Interviewer: What is the target, and where does the binder sit?

Designer: It is a four helix bundle protein from the Bacteroidota/Chlorobiota group. The binder, a 78-residue minibinder, covers a loop phenylalanine and the neighbouring helices, which carry several charged side chains. All structures and outcomes here are computed, not measured.

Interviewer: The target sequence is: MKDFRVLRVWEKSHQLVLDIYAISKNFPKDELFGLVSQIRRSAVSIPSNISERCGRLSDAELAKFMVIASGSASELEYQLLLSKDLHFLTLDEYEILANDLTEIHKMLNSFIKKLNSK

The starting binder is: DEFVRYLKRKLANGEKPTQDDKDRMKAKALEVADKIADSDAERAKMRSDVERNFAQASSDDAEFLRVYLSDFEDAAQQ

A model of the two together, with the target as the first chain:
């Protein structure tokens, strides 16, 4: 299945991954295997669960992977907030990333509703 | 390092990592933690983080290891 909405949310989530990798390079070095690793894993999980390997799945199975991606988005929302509160992100950096993530999260949830309603 | 290059190639080819691959990567991460930490407290924290990460179940070991290899590349630039 080659839904345009799937491609769009994938593209946005891929860009978010790139942004997360770039910004997390500035986190304290003792977080390299801590918060840096956690935030990168949550970010990568989003486009990974959207990926083309789901192209032949039923709507129900595709919805399952989109739910996993949505859960990863929720984890990342917390991790971004924590990064801001620990002063690893500036308020401006946090707001940009958090706003992008909120948009992706809304797109995932909207798509899940469509898949479940047929 | 030879193992890091091996694992990067294996994952790029889409091959599934083994438990041995995970164990060896964990050992390398502990080495990096020991190398870059500036204090005993930092080293203990970083080693604890590594232990926690590898103790947790992962639904996709290849994804987990890809992220970890990226972290190695960042450490190598320090």
């Amino acid at each position: 299945m080659k839904d345009f909405r799937v491609l769009r949310v994938w593209e946005k989530s891929h860009q978010l991954v790139l942004d997360i990798y770039a910004i997390s390079k500035n986190f304290p070095k003792d977080e390299l295997f801590g918060l840096v690793s956690q935030i990168r894993r949550s970010a990568v999980s989003i486009p990974s669960n959207i990926s083309e390997r789901c192209g032949r799945l039923s709507d129900a199975e595709l919805a399952k992977f989109m739910v996993i991606a949505s859960g990863s988005a929720s984890e990342l929302e917390y991790q971004l907030l924590l990064s801001k509160d620990l002063h690893f992100l500036t308020l401006d950096e946090y707001e940009i990333l958090a706003n992008d993530l909120t948009e992706i999260h809304k797109m995932l949830n909207s798509f899940i509703k469509k898949l479940n309603s047929k | 390092d030879e193992f890091v290059r091996y694992l990067k190639r294996k994952l790029a080819n889409g091959e599934k990592p083994t438990q041995d691959d995970k164990d060896r990567m964990k050992a390398k991460a502990l080495e990096v933690a020991d190398k870059i930490a500036d204090s005993d407290a930092e080293r203990a924290k970083m080693r604890s983080d590594v232990e926690r990460n590898f103790a947790q179940a992962s639904s996709d070991d290849a994804e987990f290891l890809r992220v970890y290899l990226s972290d190695f590349e960042d450490a190598a630039q320090q």

Each mutant is made from the best binder so far, the incumbent, and compared with it. What about Phe72→Leu, in helix 4, where the phenylalanine has no consistent contact with the target?

Designer: It ranks better and becomes the incumbent. Leu72 rests against target Phe33, as binder Ala33 now does too. The smaller side chain may let the binder settle around that ring.

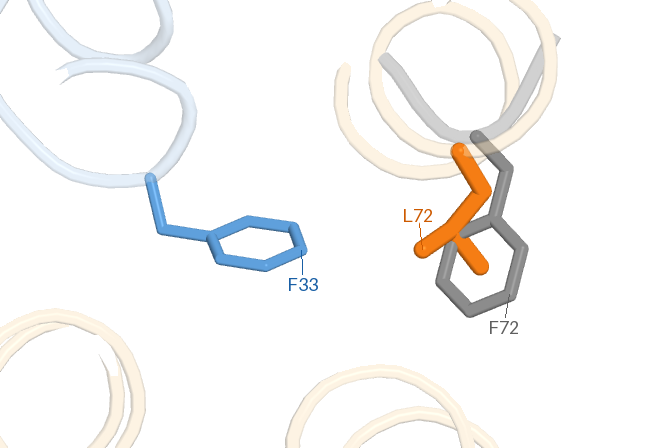
Phe72→Leu beside target Phe33, with the old side chain gray, the new one orange and target residues blue. Each close-up shows one of several predicted models, with close polar atoms joined by dashes; the text counts only contacts that most of the models share.

Interviewer: And Glu63→Gln + Asp71→Leu, in helix 4? Glu63 touches target Val44 and hydrogen-bonds to Ser48. Asp71 touches target Leu32, hydrogen-bonds to Ser37 and salt-bridges to Arg40.

Designer: This mutant far outperforms the incumbent in silico, so both mutations stay. Gln63 keeps the Val44 contact, while Leu71 nestles among target Leu32, Phe33, Val36, Ser37 and Arg40. That largely nonpolar patch probably suits leucine better than a carboxylate, though either mutation could contribute.

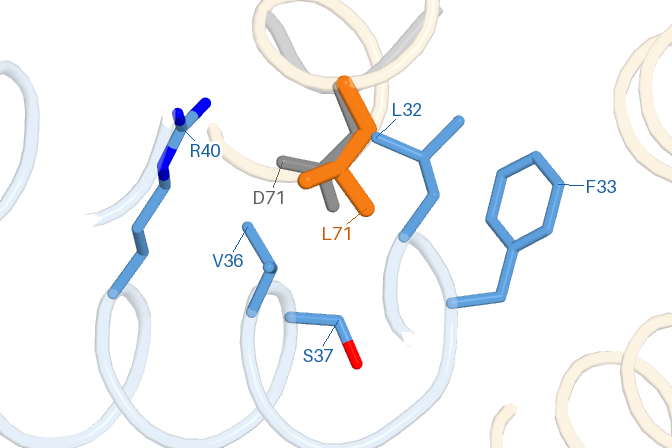
Asp71→Leu among target Leu32, Phe33, Val36, Ser37 and Arg40.

Interviewer: Take Ala29→Trp + Asp38→Gln. Ala29, in helix 2, touches target Phe33, and Asp38, in a loop, forms a salt bridge with target Lys29.

Designer: It ranks far worse, and the binder cannot be placed reliably. Tryptophan may crowd the target's ring, and glutamine cannot form the salt bridge, but their effects are not separable.

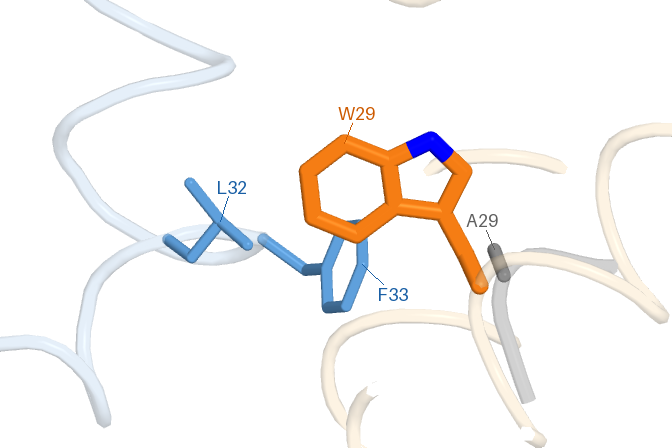
Ala29→Trp laid onto the earlier design's pose, near target Leu32 and Phe33.

Interviewer: What does Leu71→Glu do, where leucine sits in the patch around target Val36?

Designer: It underperforms in silico. Glu71 hydrogen-bonds to target Ser37 and still touches Leu32 and Phe33, but loses Val36 and Arg40. Hydrogen bonding apparently does not repay the cost of partly burying a charge, which also fits the earlier aspartate.

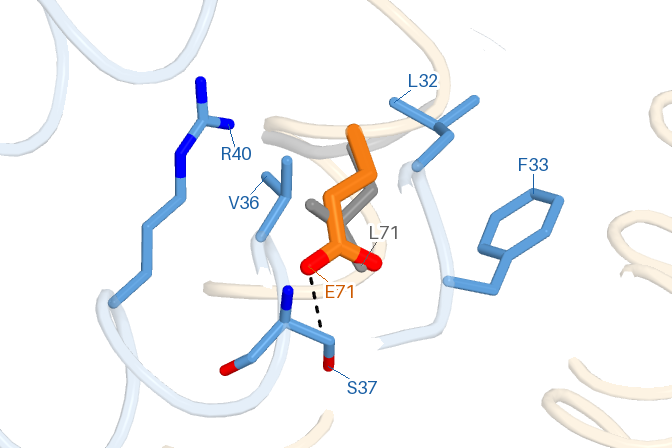
Leu71→Glu among target Leu32, Phe33, Val36, Ser37 and Arg40.

Interviewer: How about Ser58→Pro, at a loop serine that only grazes target Arg41?

Designer: The ranking is about the same, so serine stays. Proline also just brushes that arginine, suggesting that this peripheral position tolerates a stiffer residue without benefiting.

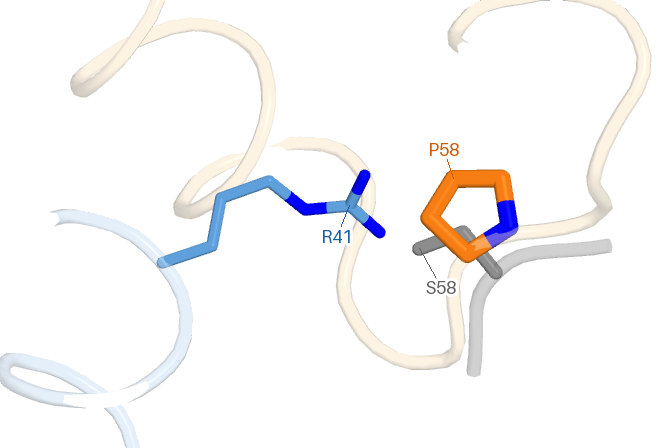
Ser58→Pro near target Arg41.

Interviewer: And Asp74→Thr? This helix 4 aspartate forms salt bridges with target Lys25 and Arg40.

Designer: It ranks about level and is not kept. Thr74 lies against target Lys25 and Leu32 and hydrogen-bonds to Arg40, while binder Leu72 loses target Phe33. The new contacts may offset the lost ones, so a charge seems optional here.

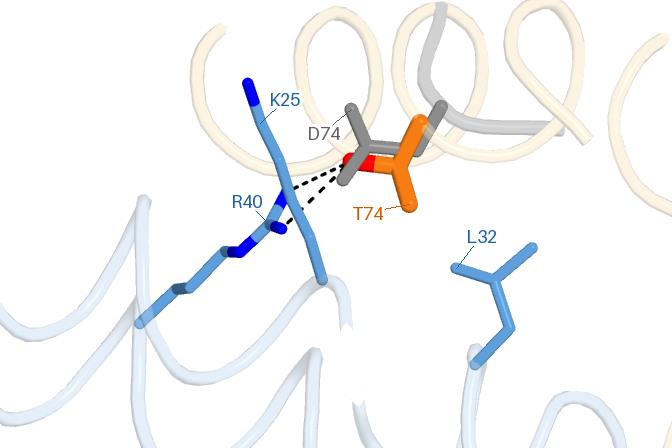
Asp74→Thr with target Lys25, Leu32 and Arg40.

Interviewer: Consider Asp49→Gly + Val67→Ala. Asp49, in helix 3, meets target Phe33 and Gly34, and Val67, in helix 4, lies against target Arg40 and Arg41.

Designer: The pair underperforms in silico by a wide margin. Gly49 hardly reaches Phe33, although Ala67 still touches both arginines. Binder Tyr68 also loses Phe33. Both mutations shrink the packing surface, and glycine may loosen its helix, so either could be responsible.

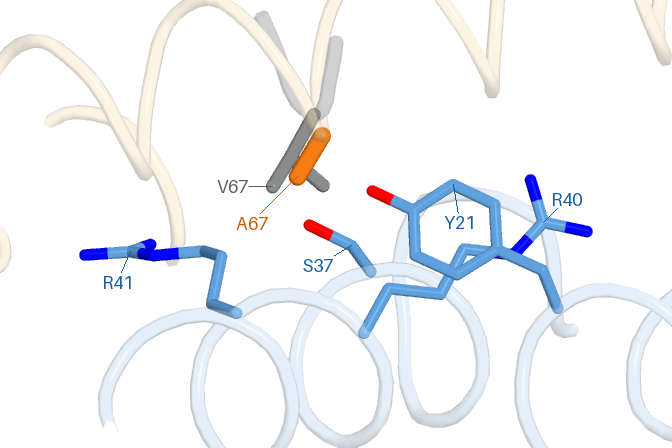
Val67→Ala with target Tyr21, Ser37, Arg40 and Arg41.

Interviewer: What of Ile36→Gln + Asn53→Met? Ile36, in helix 2, hydrogen-bonds through its backbone to target Lys29, and Asn53, in helix 3, hydrogen-bonds to target Ser37.

Designer: There is no real change in rank, and the incumbent stays. Gln36 keeps the backbone bond, which needs no particular side chain. Met53 only skims target Phe33 and Ser37, so the asparagine's hydrogen bond looks dispensable, at least in this pairing.

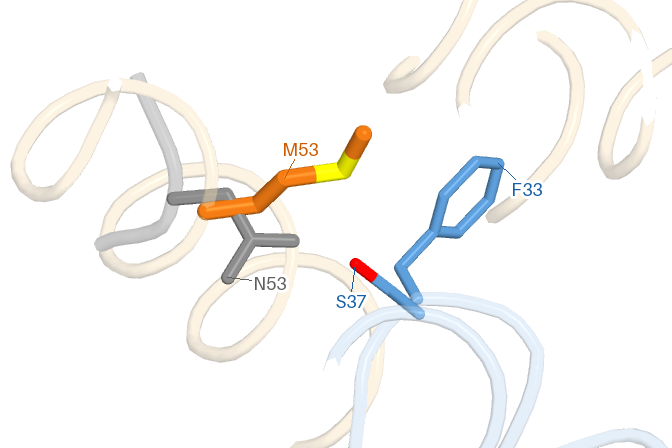
Asn53→Met near target Phe33 and Ser37.

Interviewer: And Ile36→Gly + Lys45→Ile? Ile36 has that backbone bond, while Lys45, in helix 3, hydrogen-bonds to the backbone of target Asp30 and salt-bridges to Glu31.

Designer: This one ranks worse. Gly36 preserves its bond, but Ile45 has only a glancing contact with Asp30. Removing a positive charge beside these acidic target residues may hurt, as may putting glycine in a helix.

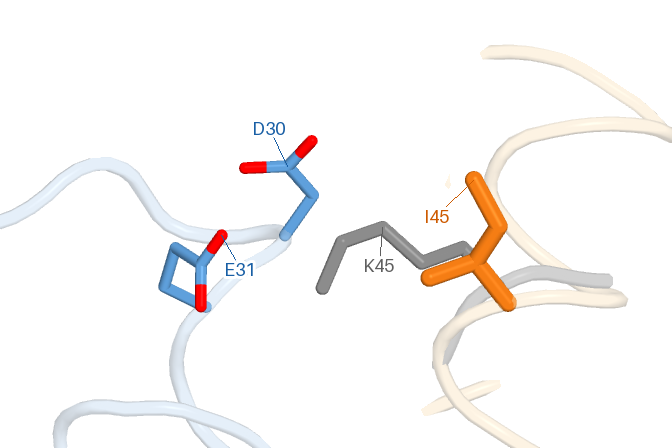
Lys45→Ile beside target Asp30 and Glu31.

Interviewer: How does Met46→Tyr + Val67→Leu fare? Met46, in helix 3, touches target Asp30 and Phe33, and Val67 meets target Arg40 and Arg41.

Designer: It ranks far worse. Tyr46 hydrogen-bonds to Asp30 but gives up Phe33, and binder Lys45 loses its salt bridge. Leu67 still meets both arginines. The larger side chains may disturb the fit, though neither is tested alone.

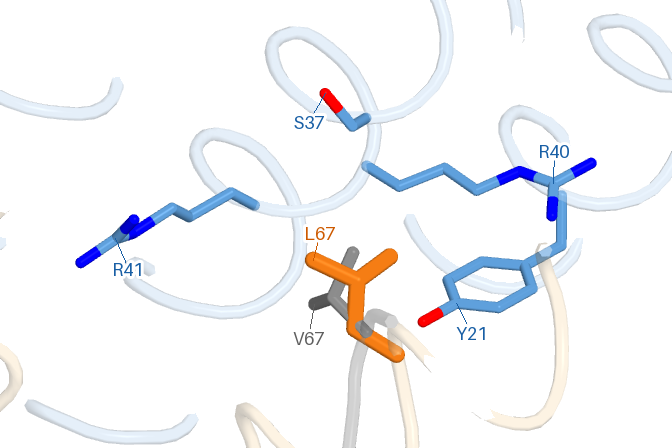
Val67→Leu with target Tyr21, Ser37, Arg40 and Arg41.

Interviewer: Then Glu42→Tyr + Val67→Tyr? Glu42, in helix 3, sits against the like-charged target Asp30, and Val67 against those same arginines.

Designer: In silico it underperforms heavily, leaving no trustworthy pose to read contacts from. Any relief of charge repulsion seems outweighed, perhaps because an aromatic ring is too bulky at one or both positions.

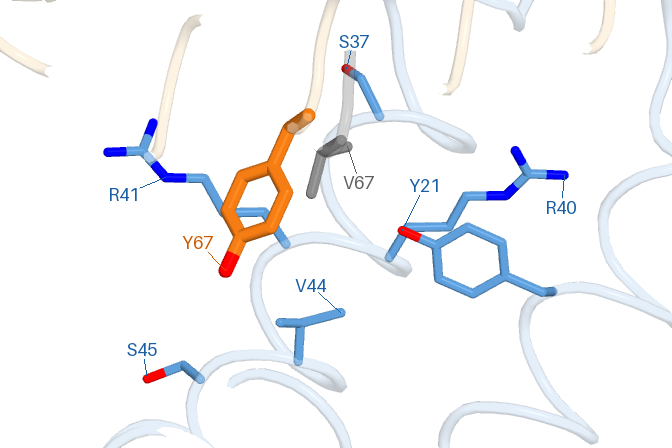
Val67→Tyr with target Tyr21, Ser37, Arg40, Arg41, Val44 and Ser45.

Interviewer: What happens with Asn53→Lys, replacing the asparagine that hydrogen-bonds to target Ser37?

Designer: The mutant ranks far worse, and its placement is uncertain. Since methionine seems tolerated here, charge is a likelier cause than length: lysine would be repelled by nearby target Arg41.

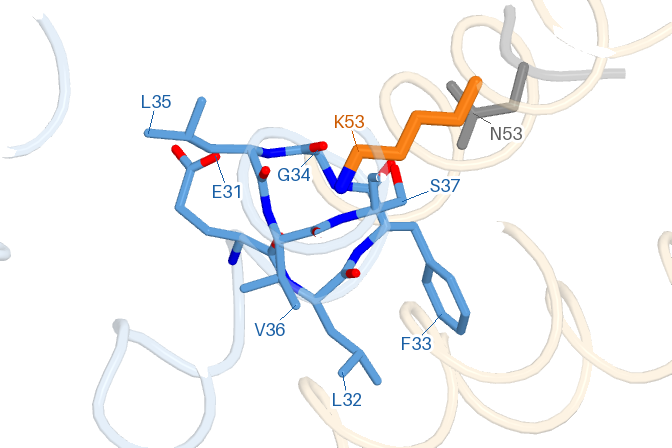
Asn53→Lys laid onto the earlier design's pose, with target residues Glu31 through Ser37.

Interviewer: And Asn53→Asp, replacing that same partner of target Ser37?

Designer: It outperforms the incumbent in silico and takes its place. Asp53 keeps the hydrogen bond and now lies against target Arg41, forming a salt bridge. Nearly the same shape with a complementary charge probably explains the gain, and agrees with the lysine result.

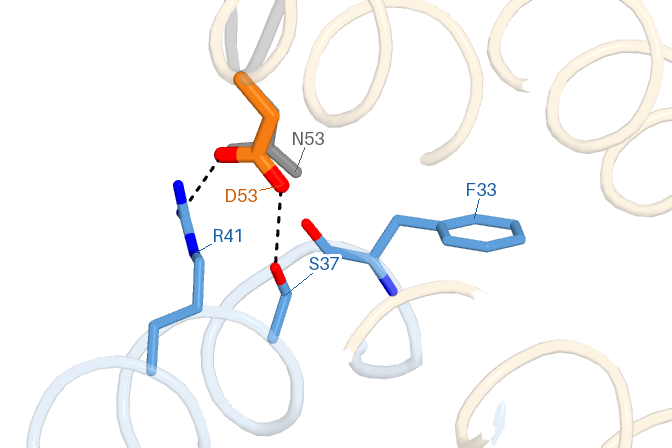
Asn53→Asp with target Phe33, Ser37 and Arg41.

Interviewer: What about Ala33→Val, in helix 2, where the alanine touches target Phe33?

Designer: The two rank about equally, so alanine remains. Valine touches the same ring, while binder Asp74 stops resting on target Lys25. There seems to be room for a little more bulk, but no reward.

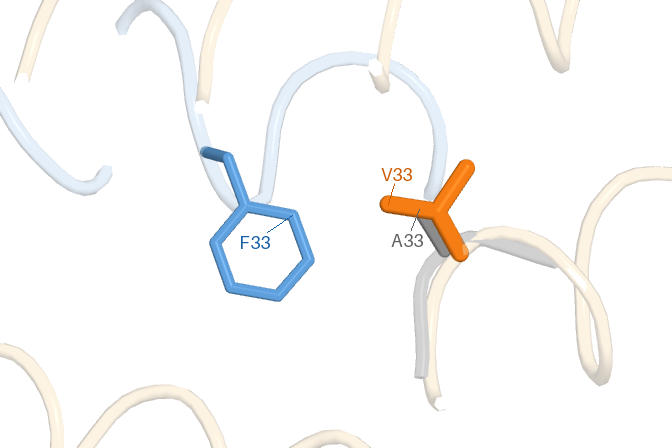
Ala33→Val beside target Phe33.

Interviewer: Take Val50→Met + Gln56→Trp. Val50, in helix 3, contacts target Phe33, and Gln56, in a loop, just brushes target Arg41.

Designer: Together they rank worse. Met50 still meets Phe33, but binder Val32 loses it, and Trp56 finds no lasting partner. Methionine may distort the pocket around the ring, or the tryptophan may be left exposed.

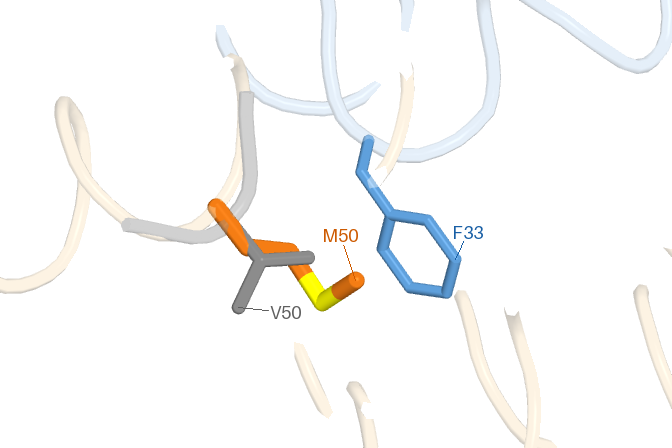
Val50→Met beside target Phe33.

Interviewer: And Asp49→Thr + Phe64→Asp? Asp49 touches target Phe33 and Gly34, and Phe64, in helix 4, lies on target Arg41.

Designer: The mutant underperforms in silico. Thr49 loses Gly34. Asp64 forms a salt bridge with Arg41, but binder Val67 loses that arginine and binder Asp53 its bond to target Ser37. The added charge pair apparently cannot compensate, though the loss cannot be assigned to one mutation.

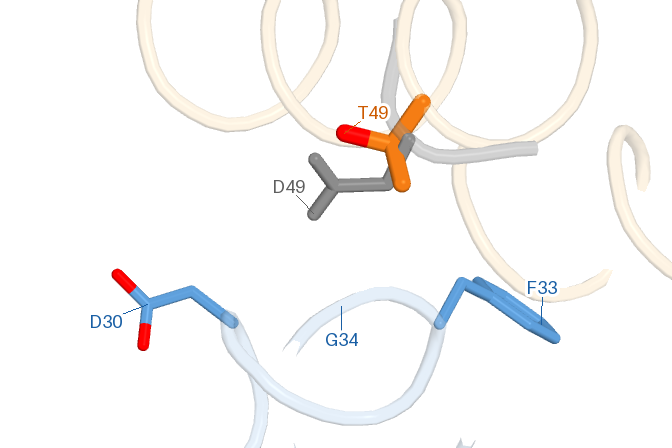
Asp49→Thr with target Asp30, Phe33 and Gly34.

Interviewer: Which design is best overall?

Designer: The one carrying Asn53→Asp + Glu63→Gln + Asp71→Leu + Phe72→Leu. It ranks far better than the start, and its interface is predicted with confidence. Its sequence is: DEFVRYLKRKLANGEKPTQDDKDRMKAKALEVADKIADSDAERAKMRSDVERDFAQASSDDAQFLRVYLSLLEDAAQQ

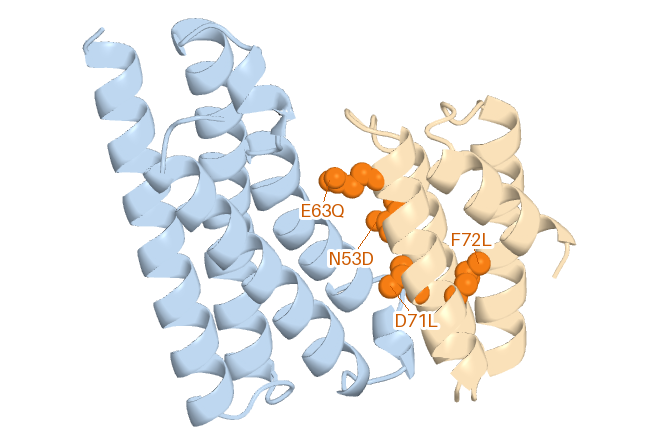
The final complex, with the target pale blue, the binder pale orange and side chains that differ from the start as orange spheres.

Interviewer: So what does this target want from a binder?

Designer: The predictions favor a mostly nonpolar pocket around target Phe33, lined by binder Ala29, Val32, Ala33, Met46, Val50, Tyr68 and Leu72, with Asp49 alongside. They favor leucine over an acid at binder position 71, facing target Leu32 and Val36, and aspartate at 53, facing target Ser37 and Arg41.

On the evidence of paired mutations only, they also favor keeping binder Lys45 beside target Glu31, and binder Phe64 and Val67 against the target's arginines. Binder positions 33, 58 and 74 accept the changes tried. What to avoid is a positive charge at 53, a negative one at 71 and, less certainly, glycine in the interface helices, extra bulk at 29, 46 or 50, and any change of size at 67.